# Designing a minibinder for the Neisseria DUF3077 domain-containing protein

Target: MQSSNSIQIQAIQNQAQTVTIPLELANNAADACFYADRAAENLAAILDAAEILTDMAIDQHTFSLTVRKLIKAAKNEVETLAELHSFSLFRTAADLNDEIGSQIHSQTRGAK

Starting binder: DDDREEERRERAEQQAQRIIAHLIKKIRRILRRLLRDIRDDDGDGHDRRDSRRDLFKIVRELAKEIADILDYIQKVLDDLLDRKER

Computed backbone of the complex, before any changes:
């Protein structure tokens, strides 16, 4: 049996091909995609609420206090999306995608 | 006099609120592009490897653009609130 910390992924472009990647990389890439999608949804909801407030006839003080809180929450979600400095969610997913593509290209070249 | 100064203040606050509303709408358009790019990956048969790498760079750049606009809105809101505290 191969390492229990590895998984097999069937390549979508070629149904008969498989690639092998470390389980930790696959989990990190899945987490990266999940957290990115979640942060973008949260950001969208926060900005929807802020736009509703800008369209309402409310007093300036209430608008400024409420929208400021929403903008602070939105900045936190954006930092998740832009966190590429150490364990970037998008960098991890990009590394997985590059590894899959590299193995597929090697297998395709070898099949010739 | 005092009435004129209050009217100028009210116009400046209304203008700032309109600017904030415009910037929020701009961010929402950018965010719709970002959400589309994250979820609806291009599965139309092109080289996915290069498309995915470009996608992540595009998402990062859009997020940075959104963050810059949010920082500006925050500064405007802080200024509006500080004026009331005077």
């Amino acid at each position: 049996m191969q390492s229990s910390n590895s998984i097999q992924i069937q390549a979508i472009q070629n149904q008969a091909q498989t690639v092998t990647i470390p389980l930790e990389l696959a989990n990190n890439a899945a987490d990266a995609c999940f957290y990115a999608d979640r942060a973008a949804e949260n950001l969208a909801a926060i900005l929807d609420a802020a736009e509703i407030l800008t369209d309402m006839a409310i007093d300036q003080h209430t608008f400024s206090l409420t929208v400021r809180k929403l903008i602070k929450a939105a900045k936190n979600e954006v930092e998740t999306l832009a966190e590429l400095h150490s364990f970037s969610l998008f960098r991890t997913a990009a590394d997985l995608n590059d590894e899959i593509g590299s193995q597929i290209h090697s297998q395709t070249r070898g099949a010739k | 006099d005092d009435d004129r100064e209050e009217e100028r203040r009210e116009r400046a606050e209304q203008q700032a609120q309109r600017i904030i509303a415009h910037l929020i709408k701009k961010i929402r358009r950018i965010l719709r592009r970002l959400l589309r790019d994250i979820r609806d990956d291009d599965g139309d048969g092109h080289d996915r490897r290069d498309s995915r790498r470009d996608l992540f760079k595009i998402v990062r750049e859009l997020a940075k653009e959104i963050a810059d606009i949010l920082d500006y809105i925050q500064k405007v809101l802080d200024d509006l609130l500080d004026r009331k505290e005077r």

Every structure and binding effect here is a computer prediction, not a measurement.

## Mutant 1

The starting binder has no reliable pose on the target. What do K25I in its first helix and A63V in its second do?

Prediction: Binding is essentially unchanged. The added hydrophobic bulk yields no defined pose, and the starting sequence remains the working design.

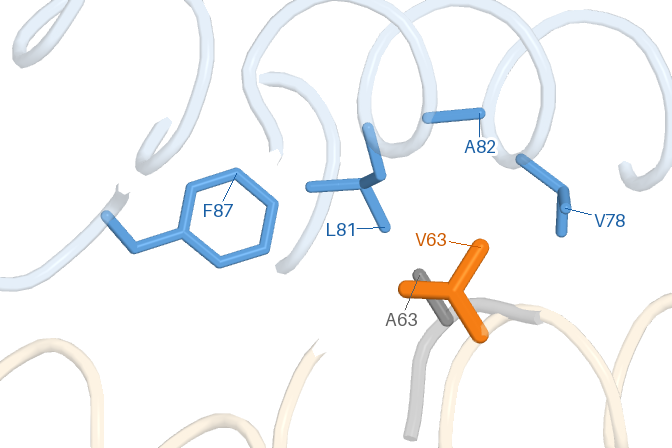
A63V with target V78, L81, A82 and F87; close-ups show old side chains in gray, new ones in orange and target residues in blue. In every panel, a dashed line is a polar contact in that particular model; the text counts only contacts that most of the models share.

## Mutant 2

What about L81V and K84I, which put beta-branched side chains near the end of helix 2?

Prediction: This mutant is predicted to bind worse and is dropped. Its placement remains uncertain, so contacts cannot explain why.

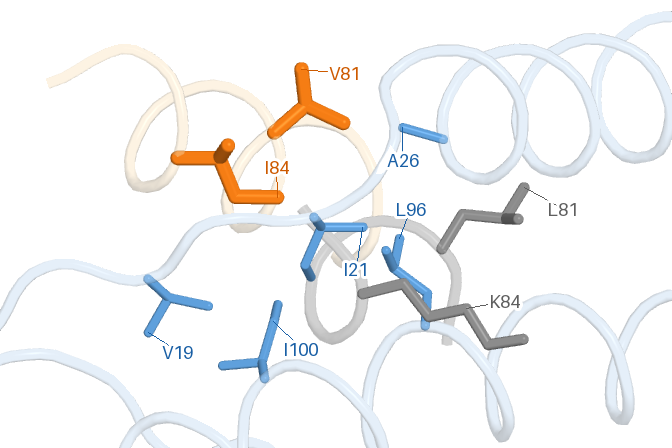
L81V and K84I with target V19, I21, A26, L96 and I100, the old binder overlaid on the new pose.

## Mutant 3

How does the binder fare with R48G in its loop, plus Q74E and L77A in helix 2?

Prediction: The predicted effect is negative, with still no dependable pose to interpret. None is kept.

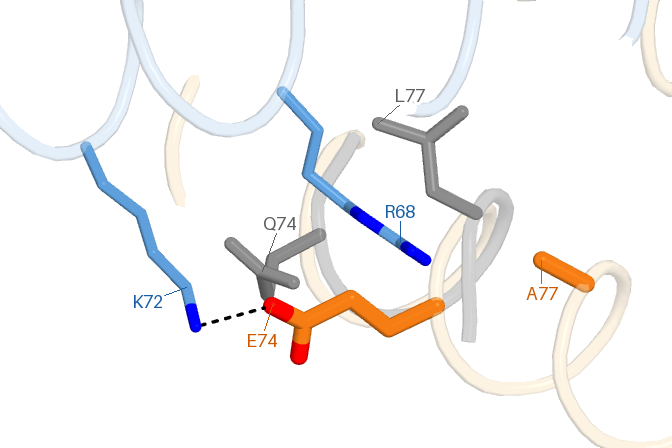
Q74E and L77A with target R68 and K72, the old binder overlaid on the new pose.

## Mutant 4

R28K keeps a positive charge in helix 1, while D41L removes a negative one. Neither old residue has known contacts. What happens?

Prediction: Predicted affinity increases greatly, and a clear pose emerges. K28 packs against target L47 and forms salt bridges with D48 and E51, while L41 grazes target C33. Lysine may fit the acidic patch better, or losing aspartate may ease the approach to a nonpolar surface. This becomes the working design.

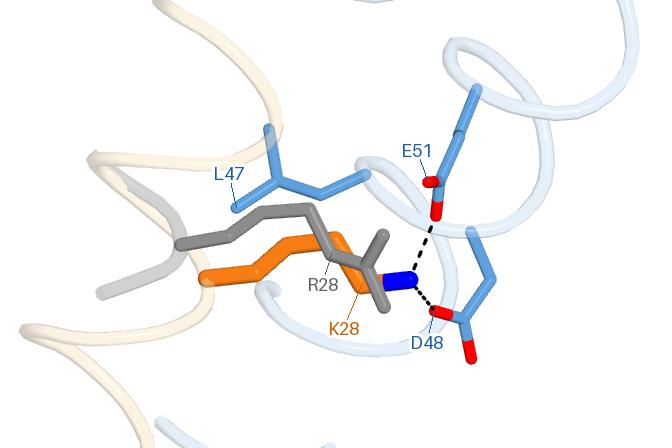
R28K with target L47, D48 and E51.

## Mutant 5

Binder L31 rests on target A40, L43 and A44, loop residue G45 brushes target Q10, and K84 brushes target Q60 and H61. What follows from L31Y, G45L and K84S?

Prediction: The mutant is predicted to bind much worse and is discarded. The pose becomes uncertain, possibly because tyrosine crowds a patch that suits leucine.

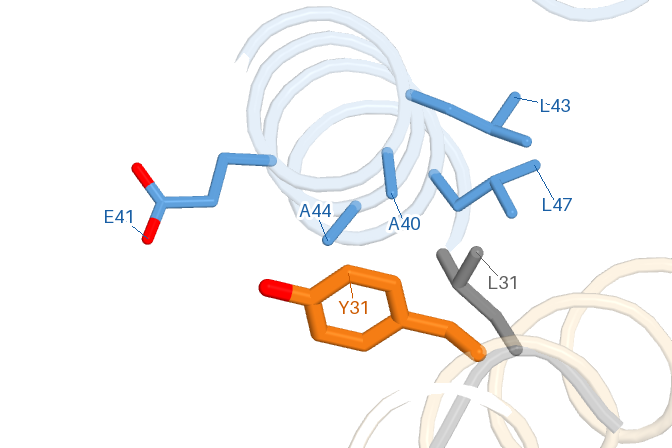
L31Y with target A40, L43, A44 and L47, the mutant overlaid on the earlier pose.

## Mutant 6

Binder R39 forms salt bridges with target D37 and E41, and binder D78 with target R68. What do R39K and D78V do?

Prediction: They are predicted to diminish binding sharply and are rejected. No reliable pose survives. Lysine retains its charge, so valine's inability to pair with R68 is the likelier cause.

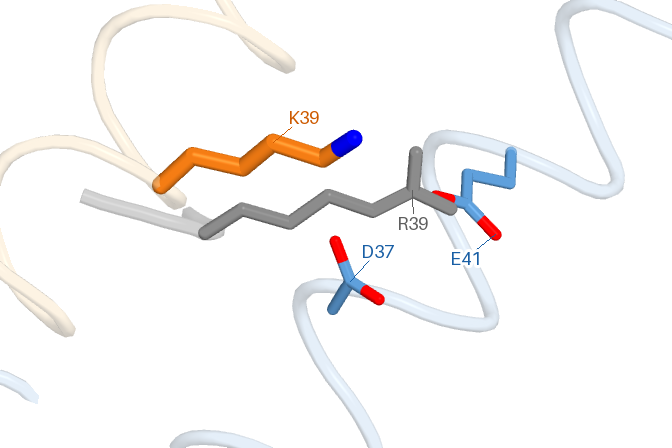
R39K with target D37 and E41.

## Mutant 7

Binder G45, L80 and K84 make only glancing contacts, with target Q10, Q60/S64 and Q60/H61 respectively. How do the bulkier G45L, L80F and K84F compare?

Prediction: Predicted affinity decreases, so the working design stands. The pose shifts, with L45 skimming target L96, F80 against Q60 and S64, and F84 against H61. These polar partners may offer aromatic rings little reward.

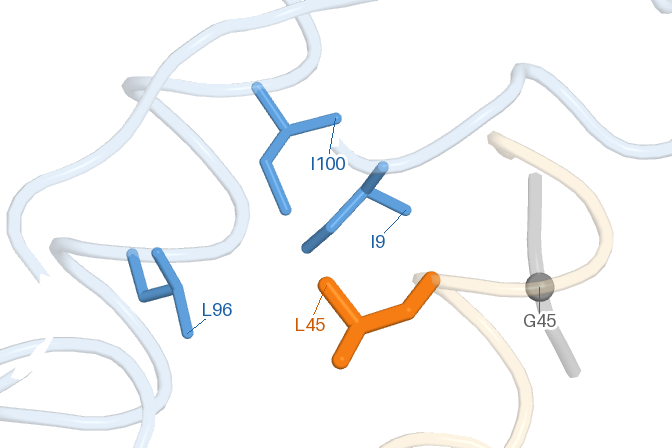
G45L with target I9, L96 and I100.

## Mutant 8

Binder I38 lies against target A36 and D37, L41 grazes C33, and D78 pairs with R68. What is the effect of I38A, L41M and D78T?

Prediction: The predicted effect is strongly negative, and the mutant is dropped. The pose dissolves, as it did when D78 last lost its charge, though shrinking I38 may also cost packing.

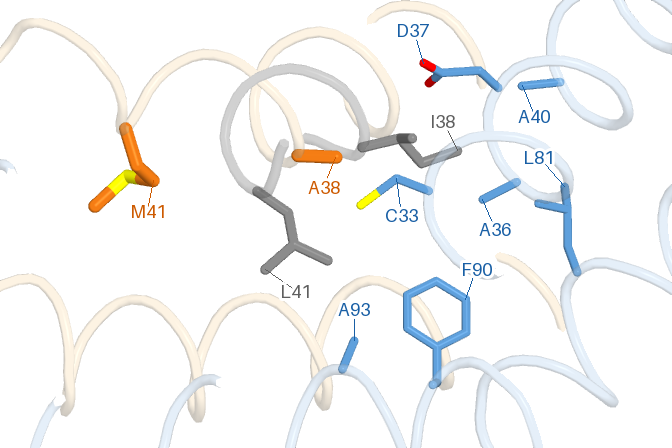
I38A and L41M with target C33, A36, D37 and A40.

## Mutant 9

Binder D42 sits against target C33, R60 has no lasting partner, and Q74 lightly touches target I71 and K75. What do D42M, R60G and Q74E bring?

Prediction: Together they are predicted to boost binding, giving a new working design. M42 packs on target C33 and D37, G60 makes a backbone hydrogen bond with H85, and E74 forms a salt bridge with K75, although binder V59 leaves target F90. Better charge matching plausibly helps, with M42 no longer placing an acid near D37.

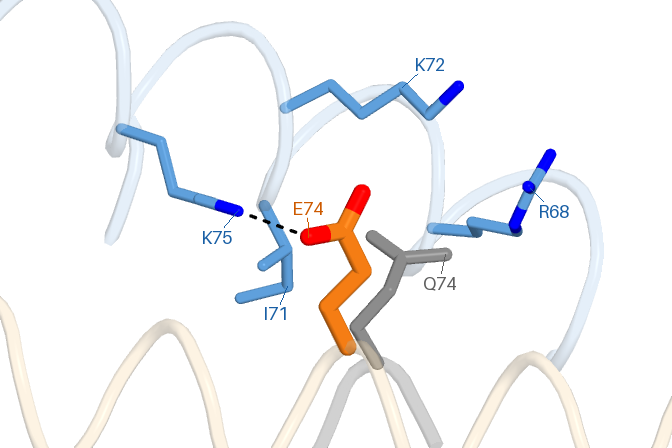
Q74E with target R68, I71, K72 and K75.

## Mutant 10

Binder F56 contacts target F90, A93 and A94, while L77 covers target S64, V67, R68 and I71. How do F56Y and L77A fare?

Prediction: Predicted affinity falls, and neither is kept. Y56 gains a backbone hydrogen bond with target H85 but loses A94, and A77 hardly reaches S64 and R68. Alanine probably leaves a gap that leucine filled.

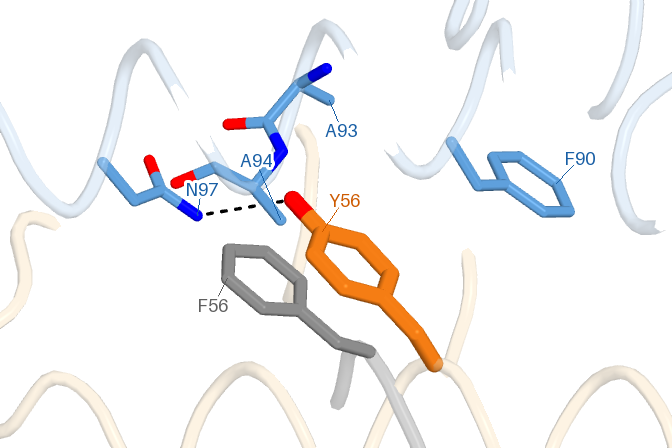
F56Y with target F90, A93, A94 and N97.

## Mutant 11

Binder V59 now lacks a steady contact, and K84 leans on target H61. What do V59I and K84Q change?

Prediction: The pair is predicted to bind better and joins the working design. I59 reaches target F90, Q84 keeps H61 and adds a hydrogen bond to S64, and binder F56 gains a backbone hydrogen bond with target H85. Isoleucine's extra carbon may tighten the packing.

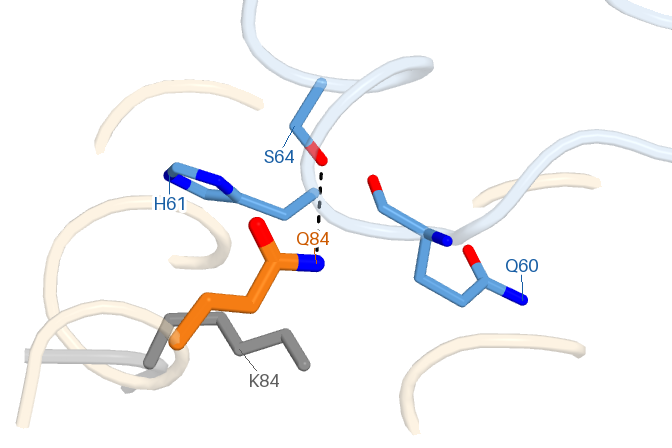
K84Q with target Q60, H61 and S64.

## Mutant 12

Binder A21 touches target T54, R39 pairs with D37 and E41, and A63 barely meets V78 and L81. What comes of A21K, R39H and A63I?

Prediction: The predicted effect is positive, and all three enter the working design. K21 adds a salt bridge to target D55, H39 packs on C33 and hydrogen-bonds to D37, and I63 fits against L81, A82 and H85. Neighboring contacts rearrange too. The added packing and charge pair may outweigh the lost arginine bridges.

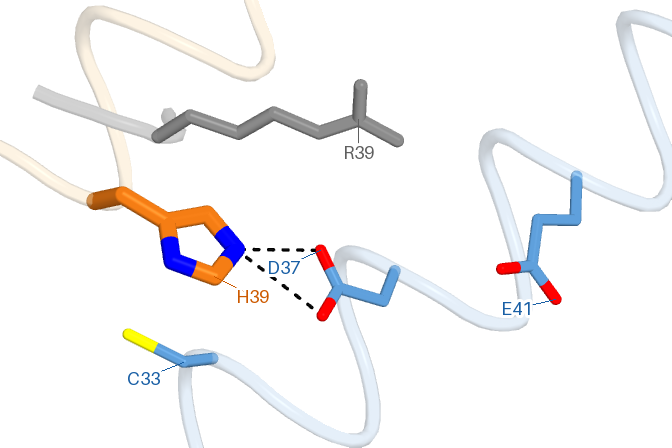
R39H with target C33, D37 and E41.

## Mutant 13

Binder K25 lies on target E51, L31 on A40, L43 and A44, and binder L81 on target S64, L65 and R68. What about K25R, L31F and L81N?

Prediction: This mutant is predicted to bind worse and is set aside. R25 gains a salt bridge with E51 and F31 keeps its partners, but N81 loses steady contact. The ring may also displace nearby residues, since binder L35 leaves target A40 and I38 leaves A36 and L89.

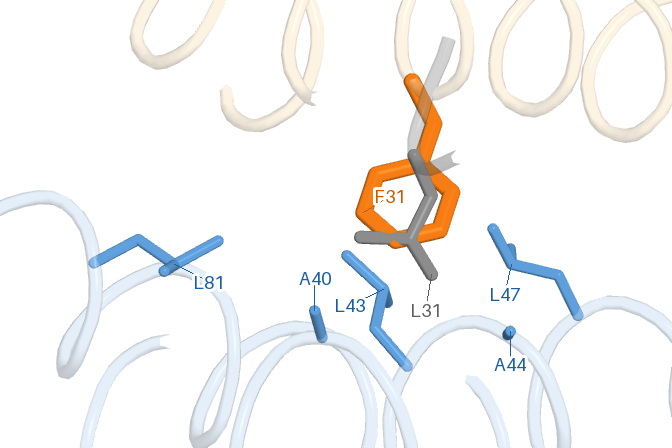
L31F with target A40, L43, A44 and L47.

## Mutant 14

Binder R48 has no steady partner, while Q84 touches target H61 and hydrogen-bonds to S64 and the Q60 backbone. What do R48G and Q84A do?

Prediction: Predicted affinity holds about level, and the working design stays. G48 has no lasting contact and A84 only brushes H61. Those hydrogen bonds seem dispensable, suggesting that V59I mattered more in mutant 11.

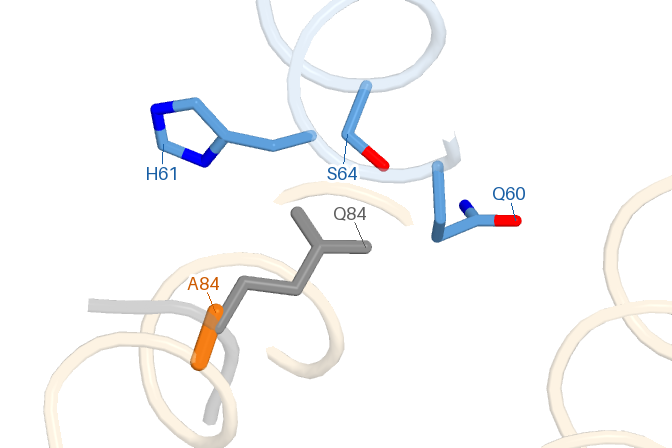
Q84A with target Q60, H61 and S64.

## Mutant 15

Binder E13, early in helix 1, contacts target Q60. What happens when E13F accompanies R48G at the unengaged loop position?

Prediction: The predicted effect is neutral, so neither is adopted. F13 spreads over target D59, Q60 and F63, and G48 stays free. Losses elsewhere, including binder L77 from target S64 and binder L81 from R68, may offset the gain.

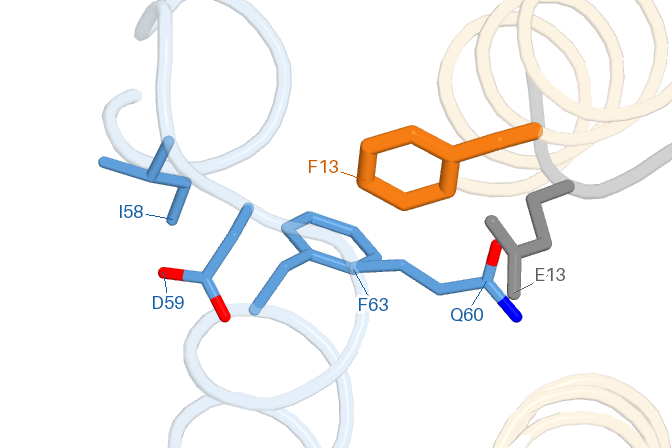
E13F with target I58, D59, Q60 and F63.

## Mutant 16

Binder L34 grazes target L81, and D71 forms a salt bridge with target K75. How do L34Q and D71S fare?

Prediction: They are predicted to diminish binding and are not kept. Q34 still grazes L81, S71 barely reaches K75, and binder R52 loses target A93, L96 and N97. The missing charge pair probably hurts, and glutamine may also loosen nonpolar packing.

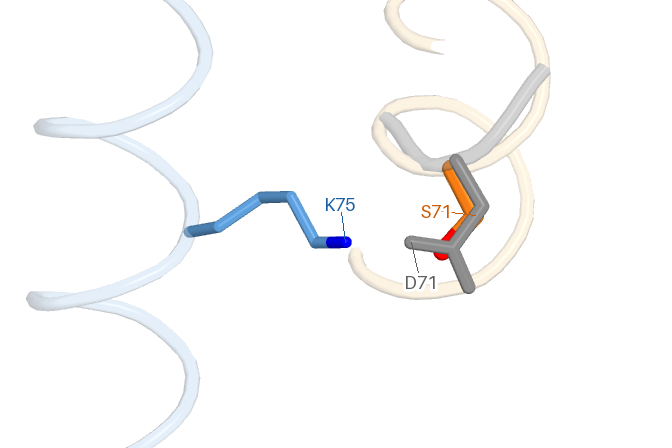
D71S with target K75.

## What does this target want from a binder?

The best design is mutant 12, predicted to bind far better than the start. It carries A21K, R28K, R39H, D41L, D42M, V59I, R60G, A63I, Q74E and K84Q.

Final binder: DDDREEERRERAEQQAQRIIKHLIKKIKRILRRLLRDIHDLMGDGHDRRDSRRDLFKIIGELIKEIADILDYIEKVLDDLLDRQER

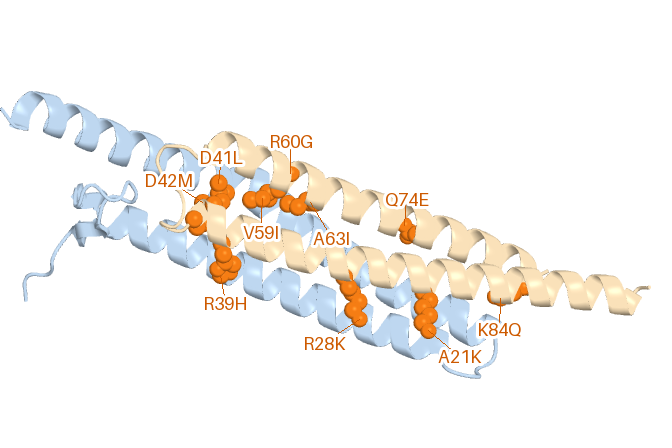
The final complex, with the target pale blue, the binder pale orange and side chains that differ from the start as orange spheres.

Because mutations came in groups, individual roles are inferred. The predictions favor two helices with nonpolar side chains along the interface: binder L31 on target A40, L43 and A44; I38, L41, M42 and F56 around target L89; I59 and I63 at target H85; and L77 and L81 around target S64 and R68.

They also favor matched charges, with binder K21 and K28 facing target D55, D48 and E51, and binder D71, E74 and D78 facing target K75 and R68. Histidine at 39 can hydrogen-bond to target D37, while positions 13 and 48 appear tolerant and 84 accepts glutamine or alanine.

The predictions argue against removing the acids at 71 or 78, shrinking I38, L77 or L81, placing an aromatic ring at 31, or adding bulky hydrophobic residues at 45, 80 and 84 together.